A glycine, the second of a pair, ends the chain of the target, a bacterial protein of the ThiS family. A nanobody (VHH) was varied against this protein, and each candidate was compared with the best design so far. All structures and effects on binding described here came from computational prediction, not from laboratory measurement.

Target sequence: MNVHVQLYSPLKEFCGESRLELALPEGAAATLMLDTLAARYPVIRPFLRNAQVIIQNEMVHPLHLLHEGDEVQLRVPMFGG

Starting nanobody: QVQLVESGGGSVQAGGSLRLSCAASGSLLNFNALGWFRQAPGKEREGVAALIVSGGRVYYADSVKGRFTVSLDNAKNTVYLQMNSLKPEDTALYYCAAFRTVKDSGGRPIPAGYWGQGTQVTVSA

Structure prediction before any mutation:
């Protein structure tokens, strides 16, 4: 299945992309999505420790099951200054 | 390839200040982002601050906002971390890093991170 991930600063600058498509196994949880991202982009792994996964404006539990075509916002708990 | 060398670590008492320096062997303006990270004993490395080179915006971890400040001296190819009001929980090995997009052997753009070896900060109660 494929999900769509929206990245925000500072993640989008580290990845060089603001939005990406991620292929995941059927029934994948949000934690597997994060692990897949860290494997694809090793440089962001230190930022994903406390990442917030948001679907339809609600933060989801790490074990939340993803579905084909989900629109995922990925934020890290770092604040602009 | 750019090389990064941190300095300015040391031991201070709680409430004290330190300024860390990260000297680069080349221009830091070629990077997308510059960052400060730390790793306490027994913990995973965590992001402390990130400077977005385009536009100069800085992002701080909630635990350090208001106490830590990042600045960039382009003429010296050096990024600084000013740490004020230090707490024992700030004790860690501090790393600077620079991030940009490079191409792999097939010409595909991928992100790359360049890391220093770290400088120790110890804050006693």
């Amino acid at each position: 299945m494929n999900v769509h991930v929206q990245l925000y600063s500072p993640l989008k600058e580290f990845c060089g992309e603001s939005r990406l498509e991620l292929a995941l196994p059927e029934g994948a949880a949000a934690t597997l999505m994060l692990d897949t991202l860290a494997a694809r982009y090793p440089v962001i792994r230190p930022f994903l420790r406390n990442a917030q996964v948001i679907i339809q404006n609600e933060m989801v539990h790490p074990l939340h099951l993803l579905h084909e075509g989900d629109e995922v916002q990925l934020r890290v708990p770092m604040f602009g200054g | 390839q750019v090389q990064l060398v941190e300095s300015g670590g040391g031991s201070v008492q709680a409430g004290g200040s330190l300024r860390l320096s990260c000297a680069a062997s080349g221009s830091l303006l070629n990077f997308n982002a510059l960052g400060w990270f730390r790793q306490a004993p027994g913990k995973e490395r965590e992001g402390v601050a990130a400077l977005i080179v385009s536009g100069g915006r800085v992002y701080y971890a909630d635990s350090v906002k208001g106490r830590f400040t990042v600045s960039l001296d382009n003429a010296k190819n050096t990024v600084y971390l000013q740490m004020n009001s230090l707490k024992p929980e700030d004790t860690a090995l501090y790393y600077c890093a620079a991030f940009r997009t490079v191409k792999d052997s097939g010409g595909r753009p991928i992100p790359a991170g360049y890391w220093g070896q770290g400088t120790q900060v110890t804050v006693s109660a």

Residues are numbered sequentially along each chain, without an antibody numbering scheme, and every replacement is in the nanobody. The starting design could not be placed reliably on the target, so its residues had no dependable contacts.

## Candidate 1

The first candidate combined p.Tyr59Ile/p.Thr101Leu/p.Pro111Gln, one replacement in CDR2 and two in CDR3. According to the prediction, these made the nanobody worse at holding the target. Its placement stayed uncertain, so no contact explained the decline.

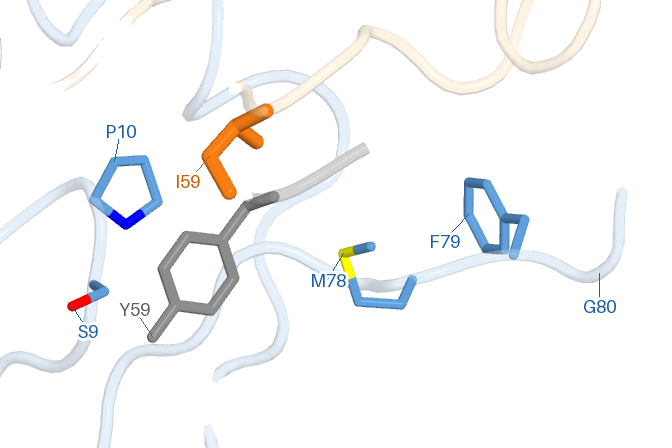
Close-up of p.Tyr59Ile with target Ser9, Pro10 and Met78 to Gly80, the old side chain in gray, the new in orange and the target in blue. Only one of the repeated predictions is pictured each time, with dashes for its possible hydrogen bonds; the discussion ignores those that don't recur across predictions.

## Candidate 2

In p.Ile52Leu/p.Phe99Ile, a CDR2 isoleucine became its isomer and a CDR3 ring became a branched aliphatic group. Judged against the starting design, the pair conferred about the same predicted binding. Both positions stayed hydrophobic, and no definite pose emerged.

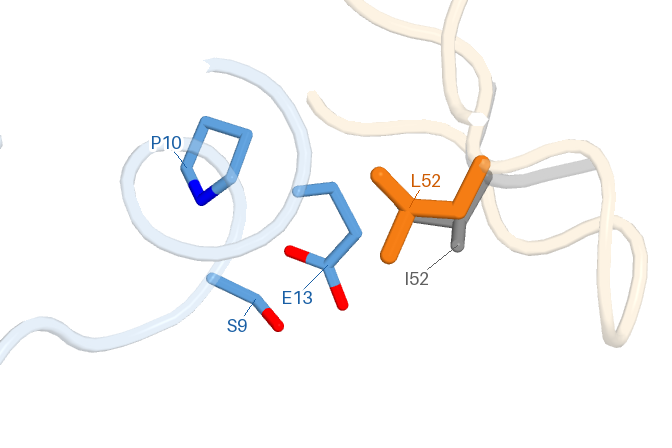
Close-up of p.Ile52Leu with target Ser9, Pro10 and Glu13.

## Candidate 3

The replacements p.Phe99Trp/p.Gly113Met enlarged two CDR3 residues. Predicted engagement of the target waned. Added bulk may have been unwelcome, but there was no trustworthy pose to show it.

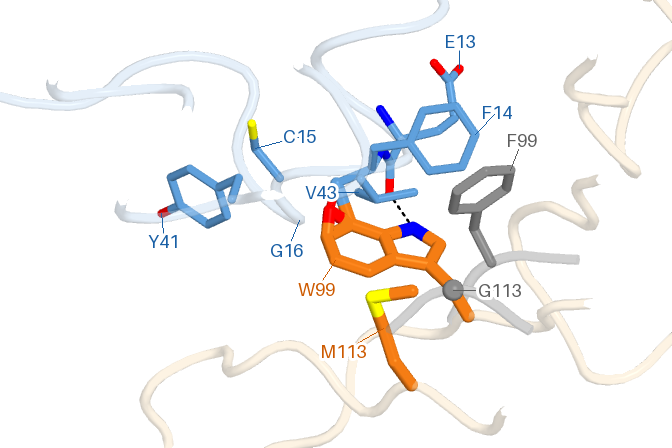
Close-up of p.Phe99Trp/p.Gly113Met with target Glu13 to Gly16, Tyr41 and Val43.

## Candidate 4

Two small CDR2 side chains grew in p.Ala50Leu/p.Val58Leu. The model rated this nanobody worse at holding the target, and the extra hydrophobic surface found no dependable partner.

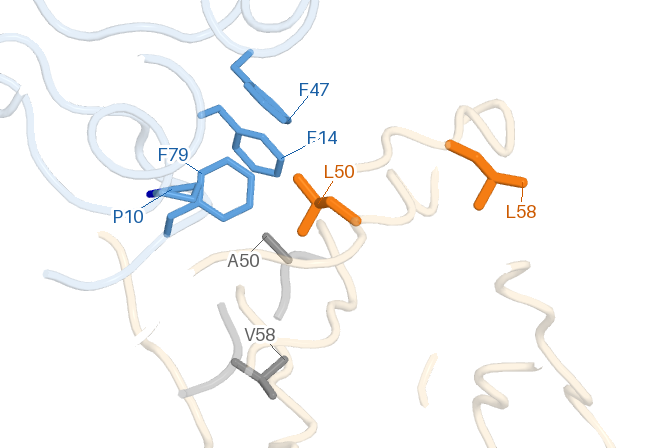
Close-up of p.Ala50Leu/p.Val58Leu with target Pro10, Phe14, Phe47 and Phe79.

## Candidate 5

With p.Tyr59Ser/p.Phe99Trp, CDR2 lost a ring and CDR3 received a larger one. The pair conferred no appreciable change in computed binding. Since Trp99 had also appeared in candidate 3, the accompanying replacements evidently mattered, although the pose remained unresolved.

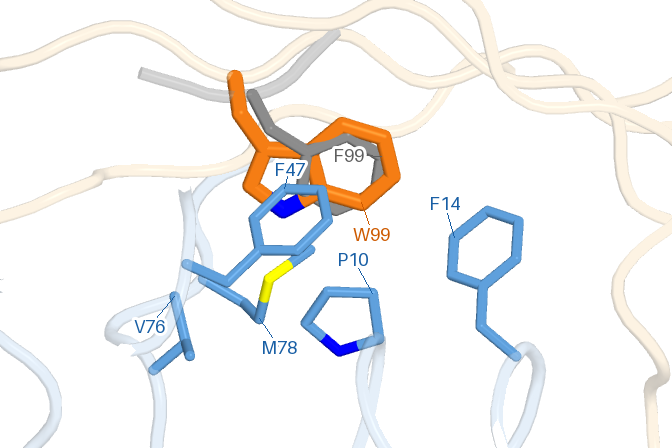
Close-up of p.Phe99Trp with target Pro10, Phe14, Phe47 and Met78, the old binder laid onto the new pose.

## Candidate 6

The pair p.Ile52Val/p.Tyr59Arg shortened one CDR2 side chain and put a positive charge on another. Modelled engagement weakened, with no reliable contacts to say why.

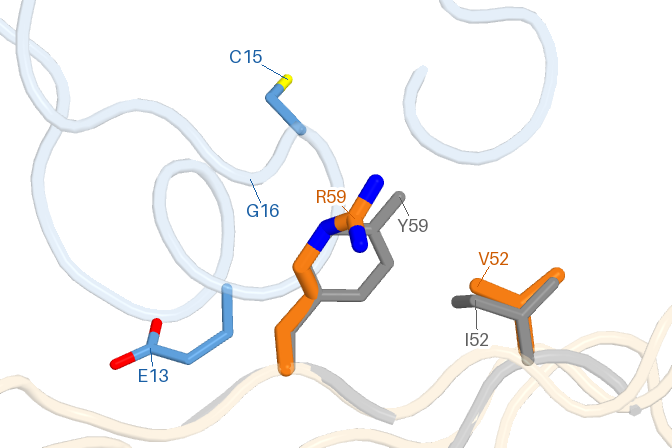
Close-up of p.Ile52Val/p.Tyr59Arg with target Glu13, Cys15 and Gly16, the old binder superposed on the new pose.

## Candidate 7

The same positions both became valine in p.Ile52Val/p.Tyr59Val. According to the prediction, this too left the nanobody worse at holding the target, again without a settled pose. The charge in candidate 6 was thus not needed for a decline, and the shared Val52 was a possible but unproven cause.

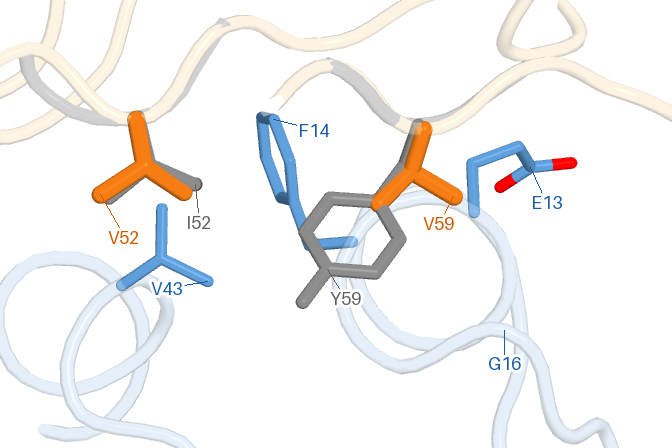
Close-up of p.Ile52Val/p.Tyr59Val with target Glu13, Phe14, Gly16 and Val43, the old binder laid onto the new pose.

## Candidate 8

The set p.Ala50Lys/p.Phe99Tyr/p.Pro111Trp brought a charge into CDR2, and a hydroxyl and an indole into CDR3. Relative to the start, it conferred diminished predicted binding. The uncertain placement offered no explanation.

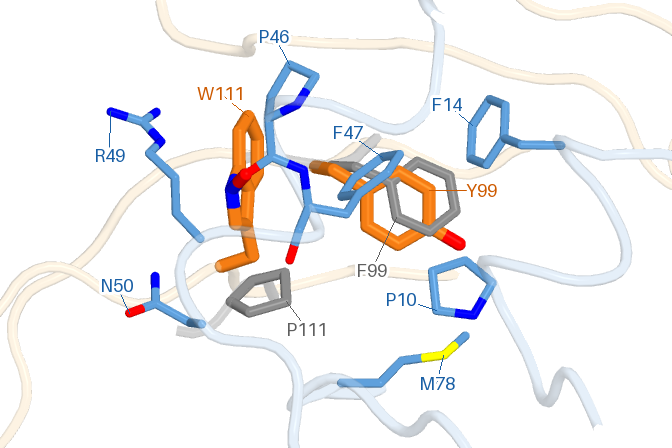
Close-up of p.Phe99Tyr/p.Pro111Trp with target Phe14, Pro46, Phe47 and Arg49, the old binder superposed on the new pose.

## Candidate 9

In p.Val58Pro/p.Phe99Tyr/p.Gly113Leu, a hydroxyl at position 99 accompanied two changes that restrict the backbone. Computed engagement fell. Stiffer loops could have contributed, though no convincing complex was available to check this.

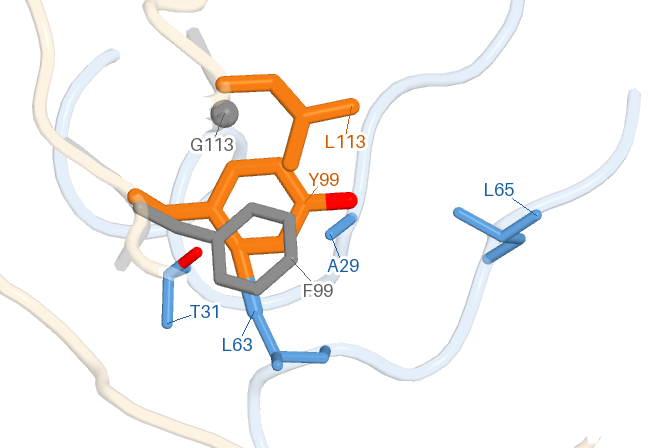
Close-up of p.Phe99Tyr/p.Gly113Leu with target Ala29, Thr31, Leu63 and Leu65, the old binder laid onto the new pose.

## Candidate 10

The replacements p.Tyr59Lys/p.Pro111Lys/p.Gly113Pro added two positive charges and shifted a proline along CDR3. The nanobody was predicted to hold the target less well, and its orientation remained undetermined.

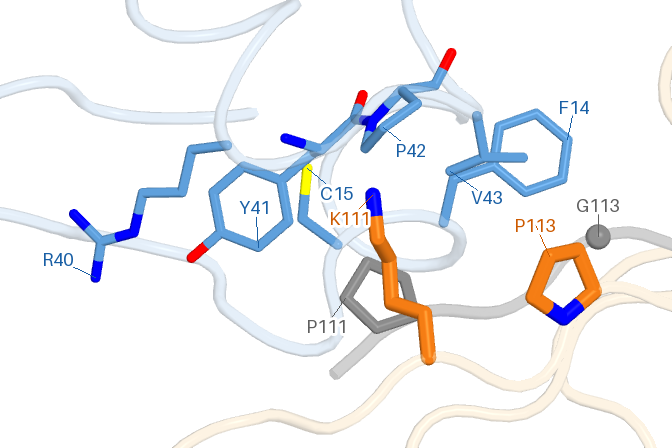
Close-up of p.Pro111Lys/p.Gly113Pro with target Phe14, Cys15 and Arg40 to Val43.

## Candidate 11

The pair p.Val58Leu/p.Pro111Gly lengthened a CDR2 side chain and loosened the CDR3 backbone. Against the starting design, it conferred poorer modelled binding, with no secure pose. Every candidate that removed Pro111 had declined, suggesting a use for its rigid ring, although it was never replaced alone.

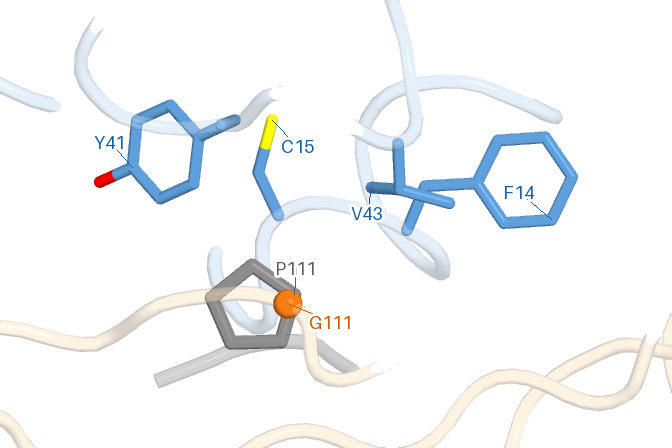
Close-up of p.Pro111Gly with target Phe14, Cys15, Tyr41 and Val43.

## Candidate 12

In p.Val58Gly/p.Thr101Ile, CDR2 lost a side chain and a polar CDR3 residue became hydrophobic; neither old residue had an established contact. Predicted engagement intensified, and this became the best design so far.

The nanobody now had a credible pose. Its Gly58 formed a backbone-to-backbone hydrogen bond with the target's terminal Gly81, while Ile101 rested against target Gly16. Glycine probably let CDR2 adopt a shape that larger residues disfavored, and isoleucine could cover the backbone left exposed at a target glycine. Their separate contributions were unknown.

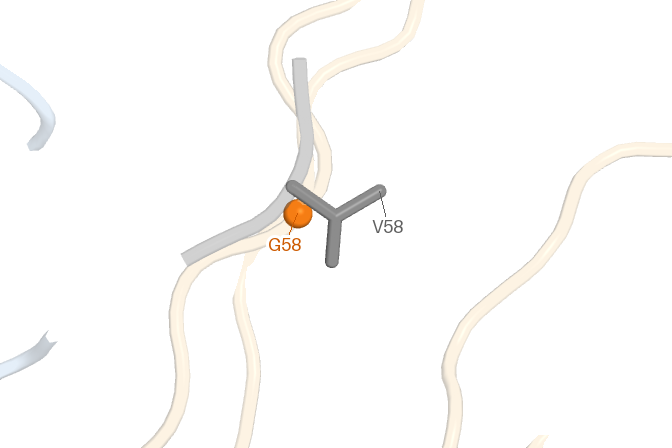
Close-up of p.Val58Gly, with no target residue near enough to be drawn.

## Candidate 13

On this new background, p.Gly58Asn/p.Phe99Leu altered the glycine bonded to target Gly81 and the ring lying against target Phe14 and Val43. According to the prediction, the nanobody became worse at holding the target, and the defined pose was lost. Asparagine may have removed backbone freedom at position 58, but leucine could also have fitted poorly.

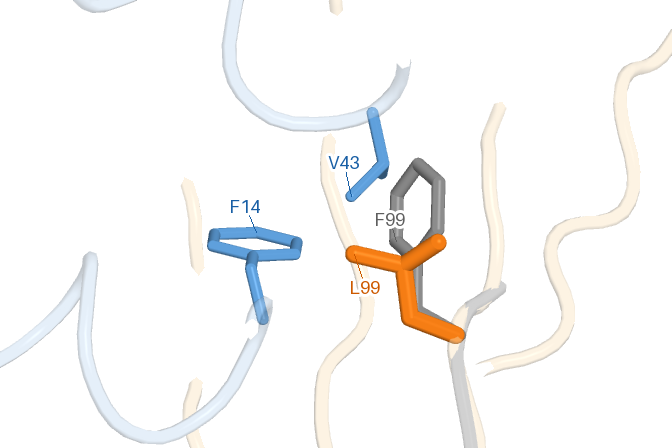
Close-up of p.Phe99Leu with target Phe14 and Val43, the variant laid onto the earlier design's pose.

## Candidate 14

The pair p.Arg57His/p.Pro111Asp replaced a CDR2 arginine that grazed target Gly80 and the proline that leaned on target Tyr41. Judged against the best design so far, it conferred diminished predicted binding, and the placement again became unreliable. Proline stacks well on aromatic rings, so a carboxylate was plausibly a poor substitute, although His57 could have shared responsibility.

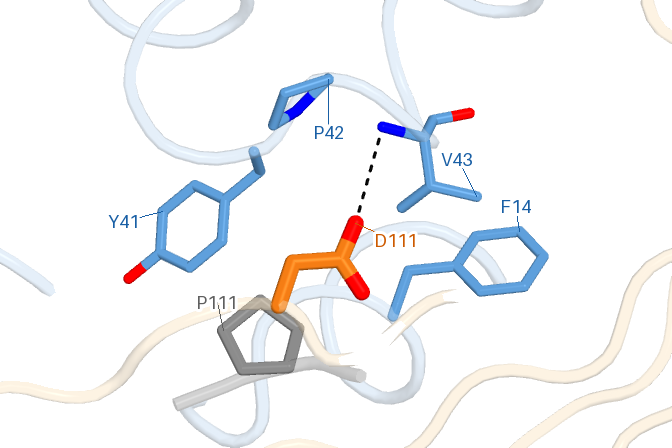
Close-up of p.Pro111Asp with target Phe14, Tyr41, Pro42 and Val43.

## Candidate 15

In p.Phe99Val/p.Lys103Arg, the ring against target Phe14 and Val43 was replaced together with a CDR3 lysine that had no persistent contact. Modelled engagement intensified greatly, and both replacements were carried forward.

Val99 kept both hydrophobic partners, and Arg103 donated a hydrogen bond to the backbone of target Gly16. Elsewhere, the nanobody's Ala33 gained contact with target Glu13 and its Trp115 with target Val43, while its Asp62 left target Phe79. The compact valine may have let the surfaces settle closer, and the guanidinium group may have anchored the loop, but neither was tested alone.

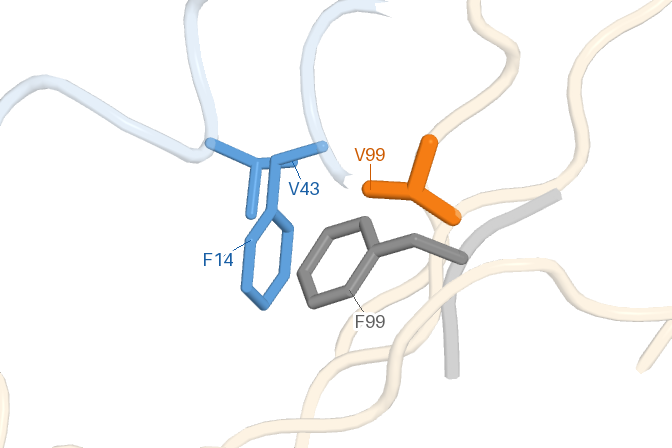
Close-up of p.Phe99Val with target Phe14 and Val43.

## Candidate 16

The set p.Tyr59Leu/p.Gly106Ser/p.Gly113Ala changed a tyrosine lying across target Ser9, Pro10, Met78, Phe79 and Gly80, a glycine with no steady partner, and another that only brushed target Val43. The model found this nanobody better at holding the target, and it became the best design so far.

Leu59 retained the tyrosine's partners except Gly80, Ala113 pressed against target Val43, and Ser106 still made no lasting contact. In the framework, Glu46 took over from Glu44 against target Arg49, and Gly47 formed a backbone hydrogen bond with target Pro46. The bond from Gly58 to target Gly81 disappeared, so it was apparently dispensable here. Leucine plausibly suited the largely nonpolar patch, and alanine's methyl may have filled a small gap, though the gain belonged to the set as a whole.

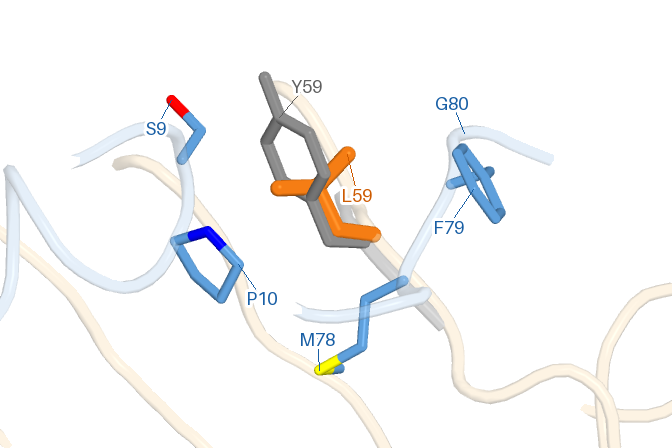
Close-up of p.Tyr59Leu with target Ser9, Pro10 and Met78 to Gly80.

## Candidate 17

The pair p.Gly35Arg/p.Ile52Met replaced a CDR1 glycine in slight contact with target Phe14 and an isoleucine seated on target Pro10 and Glu13. Compared with the best design so far, it conferred sharply diminished predicted binding.

The nanobody moved to a different pose, in which Arg35 only skimmed target Gly27, Ala28, Ala29, Thr31 and Leu32, and Met52 grazed target Asp35. A long, charged side chain probably could not fit beside Phe14, although the loss of Ile52 may also have contributed.

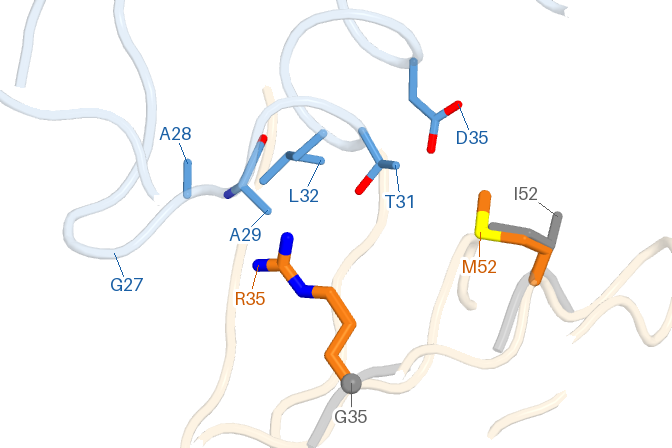
Close-up of p.Gly35Arg/p.Ile52Met with target Gly27 to Ala29, Thr31, Leu32 and Asp35, the old binder laid onto the new pose.

## The resulting design

Candidate 16 was the best overall, with a confidently modelled interface and far better predicted binding than the start. It carried p.Val58Gly/p.Tyr59Leu/p.Phe99Val/p.Thr101Ile/p.Lys103Arg/p.Gly106Ser/p.Gly113Ala.

Final nanobody: QVQLVESGGGSVQAGGSLRLSCAASGSLLNFNALGWFRQAPGKEREGVAALIVSGGRGLYADSVKGRFTVSLDNAKNTVYLQMNSLKPEDTALYYCAAVRIVRDSSGRPIPAAYWGQGTQVTVSA

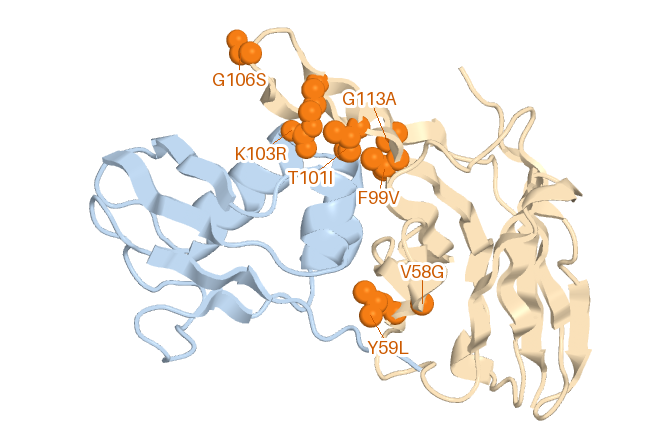
The whole final complex, with the target in pale blue, the binder in pale orange and side chains differing from the start as orange spheres.

The predictions favored compact nonpolar side chains over the target's helical residues. On the nanobody, Val99 covered target Phe14 and Val43, with Ala113 and the larger framework Trp115 also meeting Val43. Ala33, Ala50 and Ile52 shared target Pro10, Glu13 and Phe14, while Pro111 lay against target Cys15 and Tyr41, and framework Phe37 against target Pro46 and Phe47.

Around this core, the favored design paired with exposed backbone. Its Ile101 covered target Gly16, to which its Arg103 was hydrogen-bonded. At the target's tail, Leu59 supplied aliphatic packing, while the nanobody's Tyr60 and Lys65 bonded to the backbone of target Phe79 and Gly80, respectively. An acidic framework residue, Glu46, formed a salt bridge with target Arg49, whereas the nanobody's Arg108 remained near the like charge of target Arg40, a possible repulsion that was never tested.

With the caution that every replacement was made alongside others, the predictions favored keeping glycine at nanobody position 58 and proline at 111, and avoiding large or charged side chains at positions 35, 50 and 113.